# Antibody variants against a Synechococcus DUF2555 domain-containing protein

This site on the DUF2555 domain-containing protein from unclassified Synechococcus posed a problem of mixed chemistry. Aromatic, leucine and proline side chains lay among acidic loops, so an antibody Fv had to cover nonpolar surface without stranding carboxylates away from water.

Target: MSATPITPERLAAFDEAAIAELAQRLDDDDYPNPFEALQDWHLIRALAIHRPELARPYVHLVDQEPFDEE

Starting Fv: VH: EVQLVQSGAEVKKPGSSVKVSCKASGGTFRNSAFSWVRQAPGQGLEWMGVILILYDYVNYAQKFQGRVTITADESTSTAYMELSSLRSEDTAVYYCARKLMESREGASWGQGTLVTVSS VL: NFMLTQPHSVSESPGKTVTISCTRSSGKKIGRNLQWYQQRPGSAPTTVIYEYKKRSSGVPDRFSGSIDSSSNSASLTISGLKTEDEADYYCQSMETRKHYSVFGGGTKLTVL

Predicted structure:
């Protein structure tokens, strides 16, 4: 399955419940494959840029690097 | 049908580098995650690193950080692993394995490439 | 990083059932990114189980995978053992946020 595009329409559709669910998945970090993890990571970063009021409670998830901890 | 064909066996001297190729067929190459895994004689499997092509991401096992480079070439549908500063303990069979994002299958494995490091 | 511990060897008679365990070191819980590979002597590994319980195409349904949160372990169960199942079996898991993988040490299955 191809990655779902992160479009302005998709970002605008997020409400408080949707971002809370996204944040919970990122916090749990129990993805079956790495593609789903990266998709959610890119999505929360895009929300932090384009919907900052919605993403503010979750800045701790945005600041983490998805790959390497040096 | 998904196939991975690796480059042939190599004999290398200590201190040199080796670059192993892994040519993929089938699926959308850009949707690949390639892992490189090695197996020393009589030993188990050891993860070296991964590239997720769509996301332009690479990560290496700490043991190989600084000596390994993993790359991909979309125009030839080929992934590469280069290991530098070779030592005798790097003698192993080197495998590539590919997971496709769109696939409802587990990873496919290449046939392996024997790299022998001897003086 | 974490470790995955497997028994060094297991054996059982044809027609019987074996279970090969894969225990994750303390810290985080064992998760759904968990694979099982089969390697026959002189051959490349092949994927048997991915995403902890899904069988690869062509793998008989007598192979199954599971996770037990209470023991922080995964299991590969092979029922109706055949001599062709004699191989080394490796578990593997990837930390999905950080994209690093660990292999278990491998288990030699002998079918007596």
């Amino acid at each position: 399955m191809s990655a779902t595009p992160i479009t302005p329409e998709r970002l605008a559709a997020f409400d408080e419940a949707a971002i809370a669910e996204l944040a919970q998945r990122l916090d749990d970090d129990d993805y079956p494959n790495p593609f789903e993890a990266l998709q959610d990571w890119h999505l929360i970063r895009a929300l932090a840029i384009h919907r900052p009021e919605l993403a503010r409670p979750y800045v701790h998830l945005v600041d983490q690097e998805p790959f390497d901890e040096e | 049908e998904v196939q991975l064909v690796q480059s042939g066996a190599e004999v290398k001297k200590p201190g040199s580098s080796v670059k192993v190729s892994c040519k993929a067929s089938g699926g959308t190459f850009r949707n690949s995650a390639f892992s490189w895994v090695r197996q020393a004689p009589g030993q188990g499997l050891e993860w070296m690193g991964v590239i997720l092509i769509l996301y332009d991401y690479v990560n290496y096992a700490q043991k190989f950080q600084g000596r390994v480079t993993i790359t991909a070439d979309e125009s030839t549908s080929t992934a590469y692993m280069e290991l530098s500063s070779l030592r005798s303990e790097d003698t192993a069979v080197y495998y590539c394995a590919r997971k496709l994002m769109e696939s409802r299958e587990g990873a496919s494995w290449g046939q392996g490439t024997l790299v022998t490091v001897s003086s | 990083n974490f470790m995955l511990t497997q028994p060094h060897s297991v054996s059982e008679s044809p027609g019987k059932t074996v279970t090969i365990s894969c225990t994750r070191s303390s810290g985080k819980k064992i998760g759904r990114n968990l694979q099982w590979y089969q390697q026959r002597p002189g051959s490349a590994p092949t994927t048997v189980i991915y995403e902890y319980k899904k069988r690869s195409s062509g793998v008989p349904d007598r192979f199954s995978g599971s996770i037990d949160s209470s023991s922080n372990s995964a299991s590969l169960t092979i029922s109706g053992l055949k001599t062709e199942d004699e191989a080394d079996y490796y578990c593997q898991s990837m930390e999905t946020r950080k994209h690093y993988s660990v292999f278990g040490g491998g288990t030699k299955l002998t079918v007596l």

All structures and outcomes were computed rather than measured, with binding changes reflecting how a model rated each predicted interface. Binder residues are marked heavy or light, and all others belong to the target. Numbering is sequential along each chain. The parent was the best design at the time of each trial.

Trial 1. Heavy p.Met101Leu and p.Gly106Ser altered CDR-H3, where the methionine touched Met1, Ser2, Ala3 and Phe35 and the glycine had no steady partner. With both made, binding was predicted to be poorer. No reliable pose emerged, leaving the cause unclear.

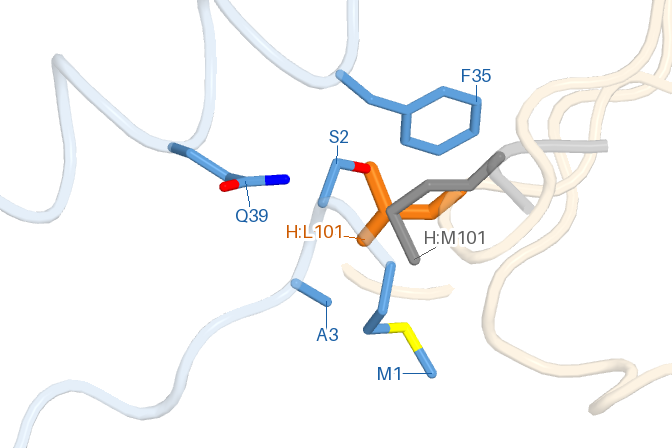
Heavy p.Met101Leu near Ser2, Ala3 and Phe35, with the old side chain gray, the new one orange and target residues blue. Only one of the repeated predictions is pictured each time, with dashes for its possible hydrogen bonds; some don't hold up in repeat predictions, and the text doesn't count them.

Trial 2. Heavy p.Leu52Arg replaced a CDR-H2 contact with Pro34, Phe35 and Leu38, while light p.Arg97Glu replaced a CDR-L3 residue hydrogen-bonded to Leu26, Asp29 and Gln64. The pair was a large predicted setback. The variant could not be placed confidently. Burying a charge or bringing an acid toward Asp29 could each have been responsible.

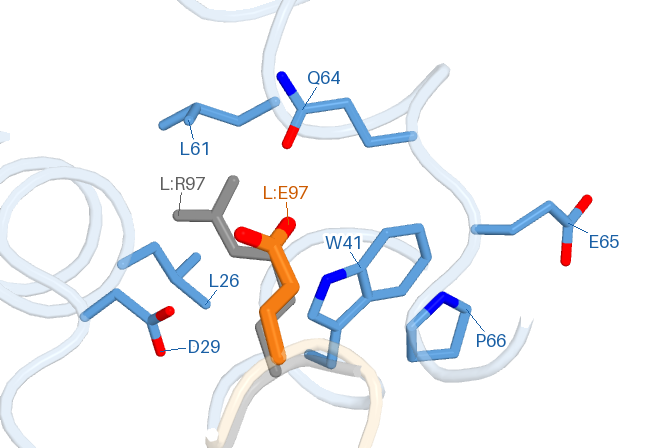
Light p.Arg97Glu, overlaid on the parent's pose, near Leu26, Asp29 and Gln64.

Trial 3. Light p.His99Ile changed a CDR-L3 residue that lay against Pro34 and Leu38 and hydrogen-bonded to the Pro34 backbone. The variant was predicted to gain affinity and became the parent. Isoleucine touched Pro34 and Phe67. The polar histidine ring may have suited these nonpolar neighbors poorly despite its hydrogen bond.

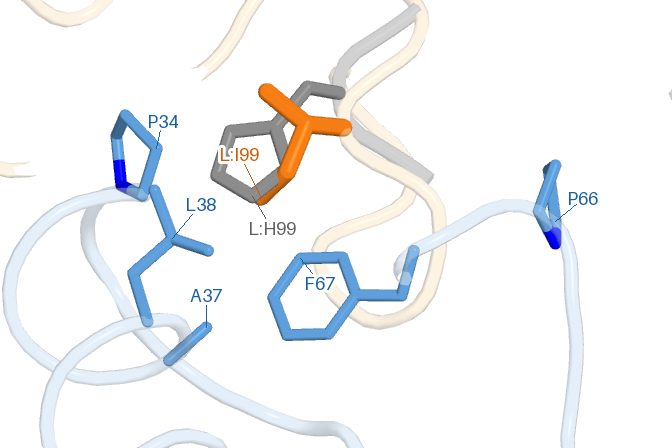
Light p.His99Ile near Pro34, Leu38 and Phe67.

Trial 4. Light p.Arg32Val, p.Asn33Met, p.Glu95Tyr and p.Ile99Trp came together. In CDR-L1, the arginine formed a salt bridge with Asp30 and the asparagine bonded to the Pro32 backbone; in CDR-L3, the glutamate sat near Asp29 and the isoleucine met Pro34 and Phe67. As a result of these mutations, much predicted affinity was lost. No dependable pose remained, but lost polar bonds and added bulk were plausible causes.

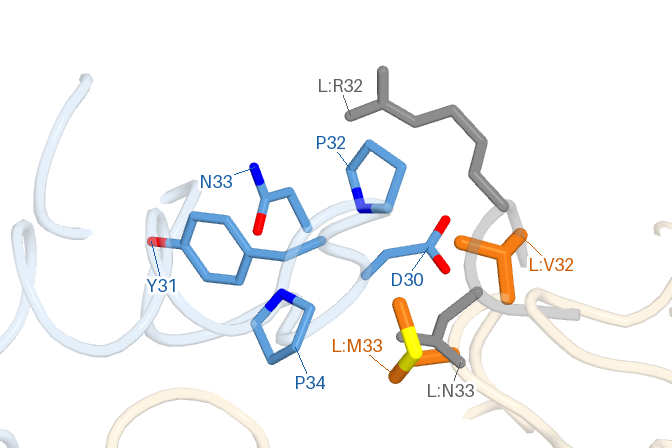
Light p.Arg32Val and p.Asn33Met near Asp30 and Pro32.

Trial 5. Light p.Lys98Phe replaced a CDR-L3 lysine that grazed Pro66 and Phe67. The modelled interaction was essentially undisturbed, and the parent stayed. The ring rested on Pro66 while light Ile99 lost Phe67, possibly an even trade.

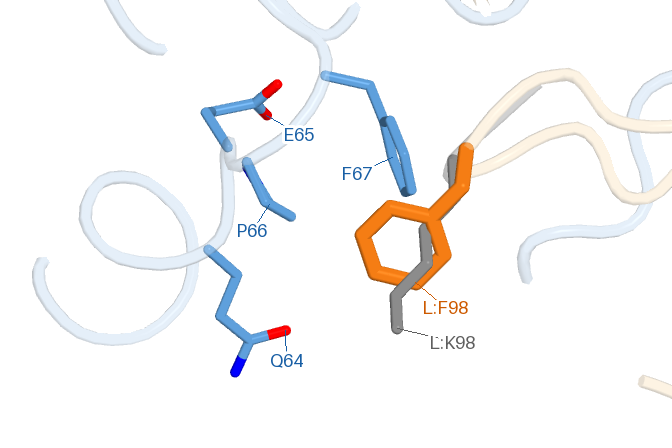
Light p.Lys98Phe near Pro66 and Phe67.

Trial 6. Light p.Asn33Asp changed the amide that touched Pro32 and bonded to its backbone. With this made, binding was expected to be comparable, and the parent was retained. Aspartate kept the packing without the bond, perhaps compensated by a new salt bridge from light Arg97 to Asp29.

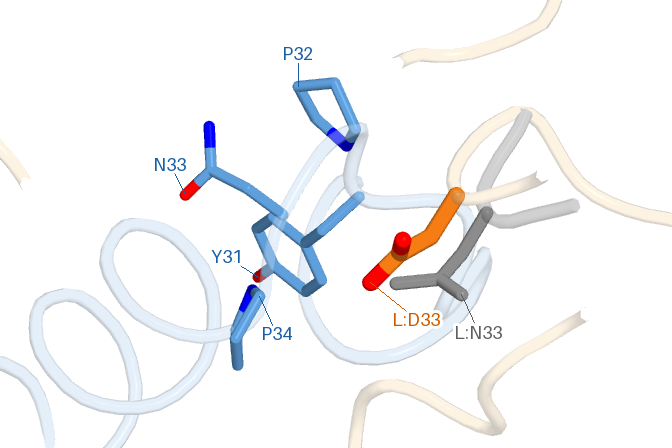
Light p.Asn33Asp near Tyr31 and Pro32.

Trial 7. Heavy p.Tyr55Trp, p.Met101Leu and p.Glu102Asp accompanied light p.Thr96Ser. The CDR-H2 tyrosine covered Leu38 and His42, the methionine met Ser2, Ala3 and Phe35, and the glutamate brushed Met1. The CDR-L3 threonine bonded to Asp29 and touched Tyr31. The set was a severe predicted setback. It yielded no trustworthy pose, suggesting that even conservative substitutions could together spoil the fit.

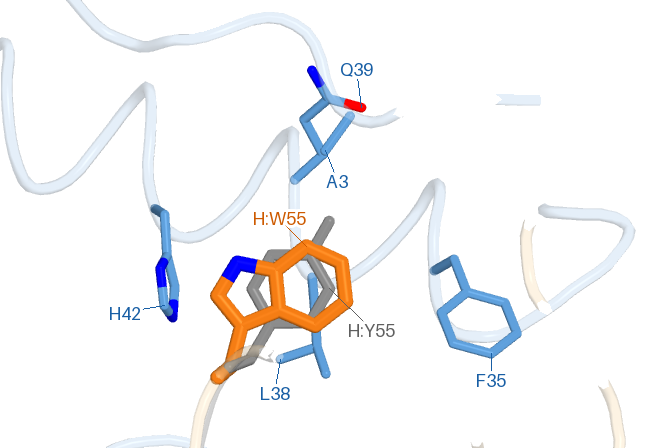
Heavy p.Tyr55Trp, overlaid on the parent's pose, near Leu38 and His42.

Trial 8. Heavy p.Tyr55Trp, p.Met101Tyr and p.Glu102Asp, with light p.Thr96Ser, changed the same four contacts. This variant was predicted to lose affinity. Tryptophan added Phe35, tyrosine touched only Phe35, and aspartate reached Ser2. Serine and light Arg97 both lacked the parent's bonds to Asp29, a possible cause. The milder loss than in trial 7 suggested that heavy 101 tolerated tyrosine better than leucine in this setting.

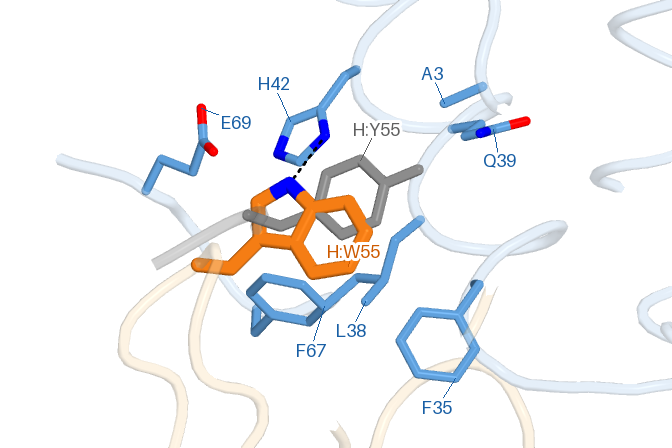
Heavy p.Tyr55Trp near Phe35, Leu38 and His42.

Trial 9. Heavy p.Tyr57Arg replaced a CDR-H2 ring against Leu38 and Phe67, and heavy p.Met101Glu replaced the methionine against Ser2, Ala3 and Phe35. As a result, predicted affinity was gained, and this became the parent. Arginine formed a salt bridge with Glu65 and lay along Pro66 and Phe67. Glutamate kept Ser2 and Phe35 and bonded to Gln39. Either polar residue might have suited the site's edge better, but the trial did not separate them.

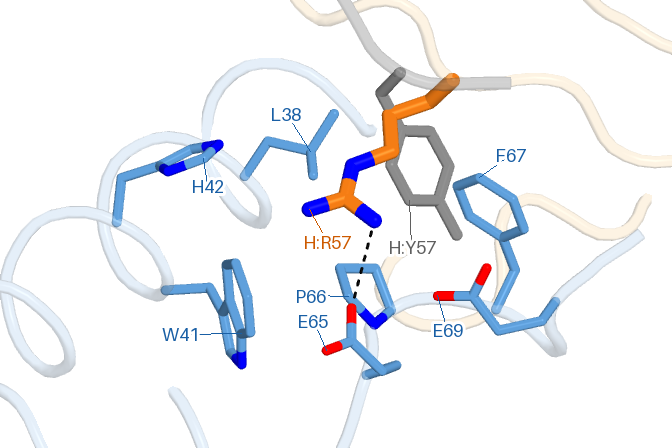
Heavy p.Tyr57Arg near Glu65, Pro66 and Phe67.

Trial 10. Heavy p.Glu101Met reverted the residue that touched Ser2 and Phe35 and bonded to Gln39. The computed interaction was little disturbed, so the parent kept glutamate. Methionine met Ala3 and Phe35. The Gln39 bond thus seemed dispensable, pointing to heavy 57 for the preceding gain.

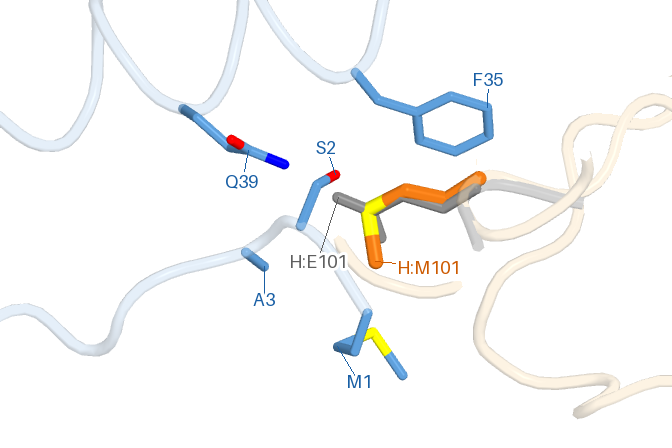
Heavy p.Glu101Met near Ala3, Phe35 and Gln39.

Trial 11. Heavy p.Lys99Trp replaced a CDR-H3 lysine skimming Phe35, and light p.Lys98Trp replaced one with a backbone bond to Pro66. With both made, binding was predicted to be comparable, and neither was kept. The heavy tryptophan touched target Asn33 and Phe35, and the light one spanned Glu65 to Phe67. The contacts did not explain why this extra packing brought no benefit.

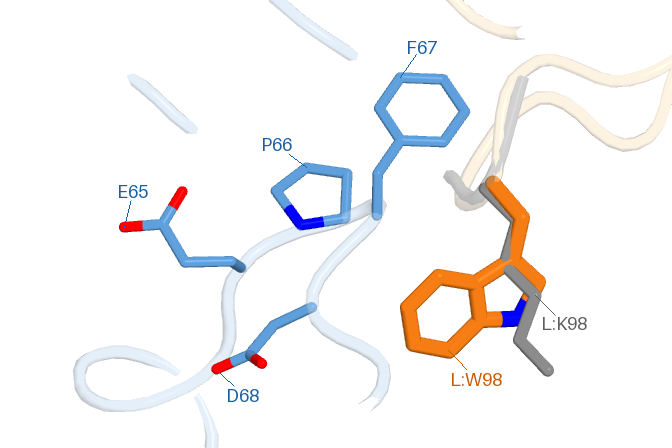
Light p.Lys98Trp near Glu65, Pro66 and Phe67.

Trial 12. Heavy p.Arg57Gln and p.Val58Ile changed the arginine engaging Glu65, Pro66 and Phe67 and a valine just reaching Phe67. The pair was a predicted wash, leaving the parent in place. Glutamine met Leu38, and isoleucine had no consistent contact. The Glu65 salt bridge appeared optional, so removing tyrosine may have mattered more in trial 9 than adding charge.

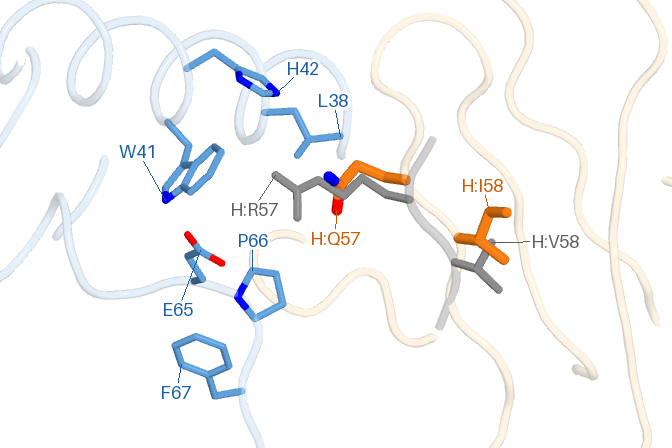
Heavy p.Arg57Gln and p.Val58Ile near Leu38, Glu65 and Phe67.

Trial 13. Light p.Arg97Ile and p.Lys98Ile replaced the arginine bonded to Leu26, Asp29 and Gln64 and the lysine whose backbone bonded to Pro66. The variant was expected to gain affinity and became the parent. Light Ile97 nestled against Asp29, Tyr31 and Trp41, and light Ile98 against Pro66. Nonpolar burial probably outweighed the lost polar contacts, which included the Glu65 salt bridge.

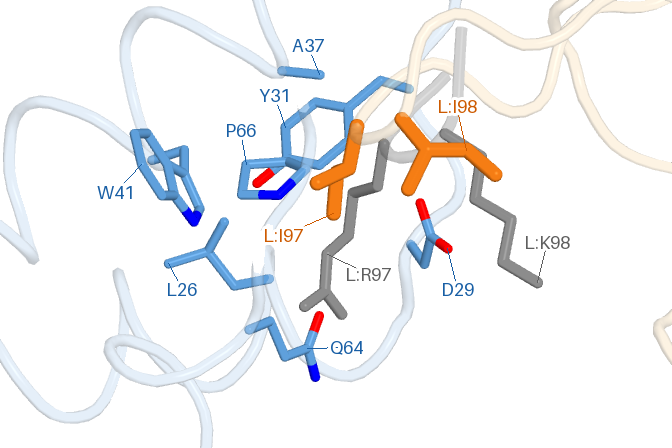
Light p.Arg97Ile and p.Lys98Ile near Tyr31, Trp41 and Pro66.

Trial 14. Light p.Ile97Arg reverted only the isoleucine against Asp29, Tyr31 and Trp41. As a result, modelled affinity was lost. Arginine touched Asp29 and Pro66, apparently giving up the aromatic contacts without recovering its former hydrogen bonds.

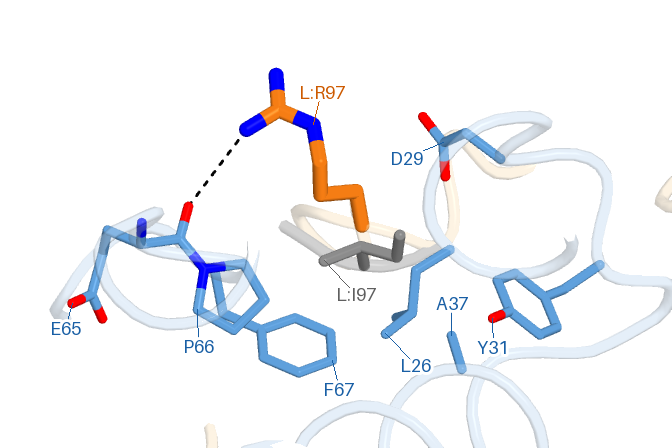
Light p.Ile97Arg near Asp29, Tyr31 and Pro66.

Trial 15. Light p.Lys28Arg, p.Gly31Met, p.Glu51Tyr and p.Thr96Gln spanned all three light CDRs. The lysine paired with Asp29, the glycine grazed Asp30, the glutamate touched Pro32 and bonded to target Asn33, and the threonine met target Tyr31, Asn33 and Pro34. Due to these mutations, the predicted interaction was badly undermined. Arginine bonded instead to the Asp27 backbone, and tyrosine kept only Pro32. Methionine and glutamine both reached Asp29, but presumably could not replace the lost salt bridge and hydrogen bonds.

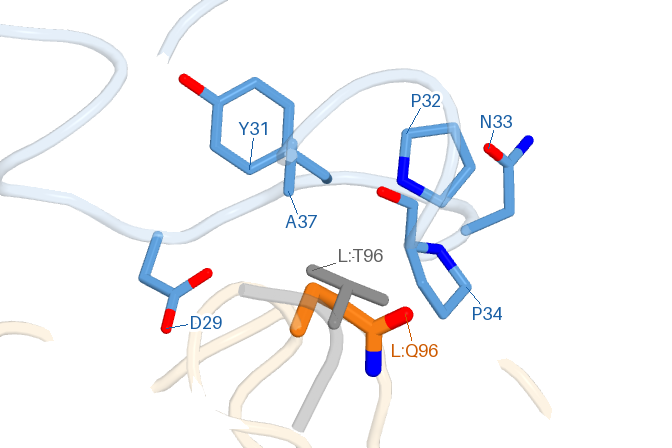
Light p.Thr96Gln near Asp29, Tyr31 and Pro34.

Trial 16. Heavy p.Ser32Phe, p.Leu52Ile and p.Lys99Arg accompanied light p.Thr96Lys. The CDR-H1 serine and the lysine brushed Phe35, the leucine covered Pro34 and Phe35, and the threonine met target Tyr31, Asn33 and Pro34. With all four made, binding was predicted to be far poorer. Phenylalanine found no steady partner, isoleucine added Leu38 and Phe67, and arginine touched Phe35. Light Lys96 lay at Glu69, suggesting a shifted pose that no single mutation could be blamed for.

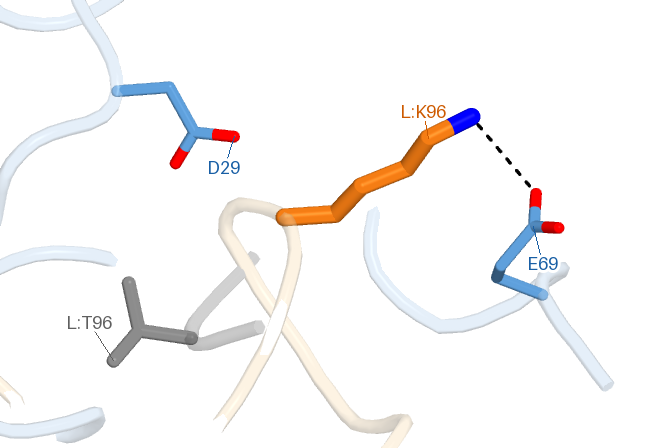
Light p.Thr96Lys near Asp29 and Glu69, with the parent overlaid on the variant's pose.

Trial 17. Heavy p.Tyr55His changed the ring over Leu38 and His42, and light p.Ile98Thr changed a contact with Pro66. The pair was a predicted setback. Histidine retained only Leu38, and threonine scarcely reached Pro66 and Phe67. These smaller, more polar residues probably buried less surface.

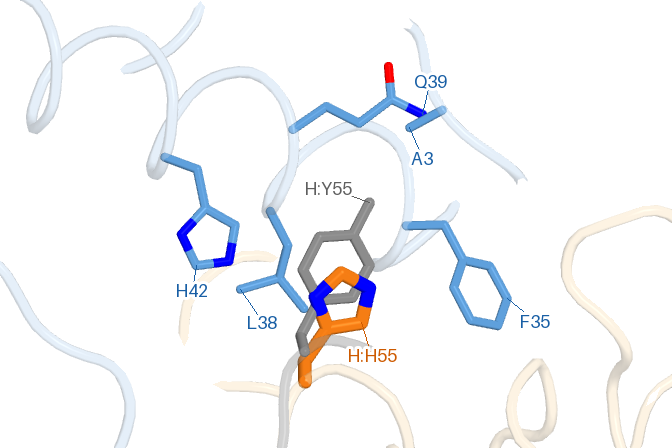
Heavy p.Tyr55His near Leu38 and His42.

Trial 18. Heavy p.Glu101Met joined light p.Ile97Arg, p.Ile98Lys and p.Ile99Gly. The glutamate engaged Phe35 and Gln39. The first isoleucine met Asp29, Tyr31 and Trp41, the second met Pro66, and the third grazed Pro34 and Leu38. The variant was predicted to gain affinity and was carried forward. Methionine covered Ser2, Ala3 and Phe35, arginine hydrogen-bonded to Leu26, Gln64 and Phe67, and lysine and glycine made only glancing contacts. Heavy Val50 and Leu52 now reached Phe67. Glycine may have made room for that ring and let CDR-L3 reseat the arginine, although no variant isolated it.

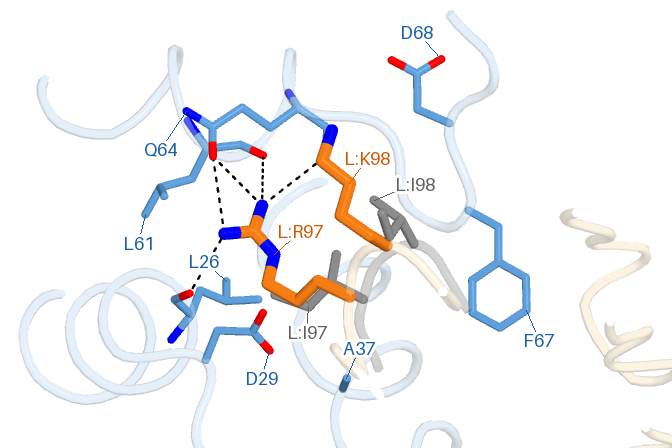
Light p.Ile97Arg and p.Ile98Lys near Leu26, Gln64 and Phe67.

The trial 18 variant was the best overall, with predicted binding far better than that of the start. It differed from the start only by heavy p.Tyr57Arg and light p.His99Gly.

Final Fv: VH: EVQLVQSGAEVKKPGSSVKVSCKASGGTFRNSAFSWVRQAPGQGLEWMGVILILYDRVNYAQKFQGRVTITADESTSTAYMELSSLRSEDTAVYYCARKLMESREGASWGQGTLVTVSS VL: NFMLTQPHSVSESPGKTVTISCTRSSGKKIGRNLQWYQQRPGSAPTTVIYEYKKRSSGVPDRFSGSIDSSSNSASLTISGLKTEDEADYYCQSMETRKGYSVFGGGTKLTVL

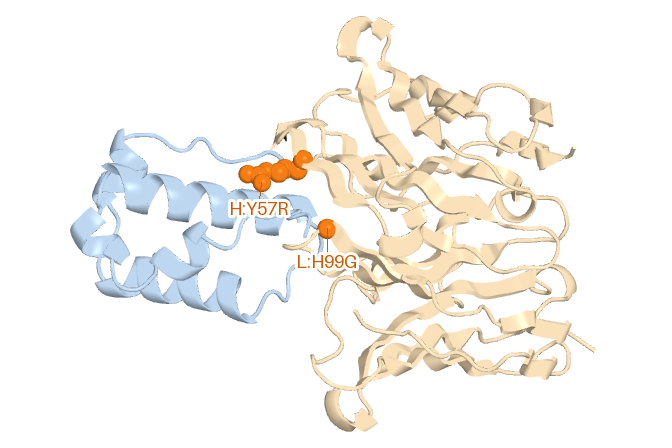
The final complex, with the target pale blue, the binder pale orange and side chains differing from the start as orange spheres.

The predictions favored a nonpolar center, with heavy Ala33, Val50 and Leu52 and light Met94 covering Pro34, Phe35, Leu38 and Phe67, and heavy Tyr55 extending to His42. Heavy 101 accepted methionine or glutamate, and heavy 57 accepted arginine or glutamine. Along the acidic loop they favored polar partners: light Lys28 and Thr96 for Asp29, light Arg32 for Asp30, and light Glu51 for target Asn33.

CDR-L3 was best judged as a unit. Light 97 favored isoleucine when two isoleucines followed it, yet the best design paired a hydrogen-bonding arginine there with glycine at light 99. Light 98 tolerated lysine or large nonpolar residues. The predictions disfavored combinations that put charge at heavy 52 or an acid at light 97, placed leucine at heavy 101, or replaced heavy Tyr55 or those four light-chain polar partners. Each of these cautions rested on mutations made in groups.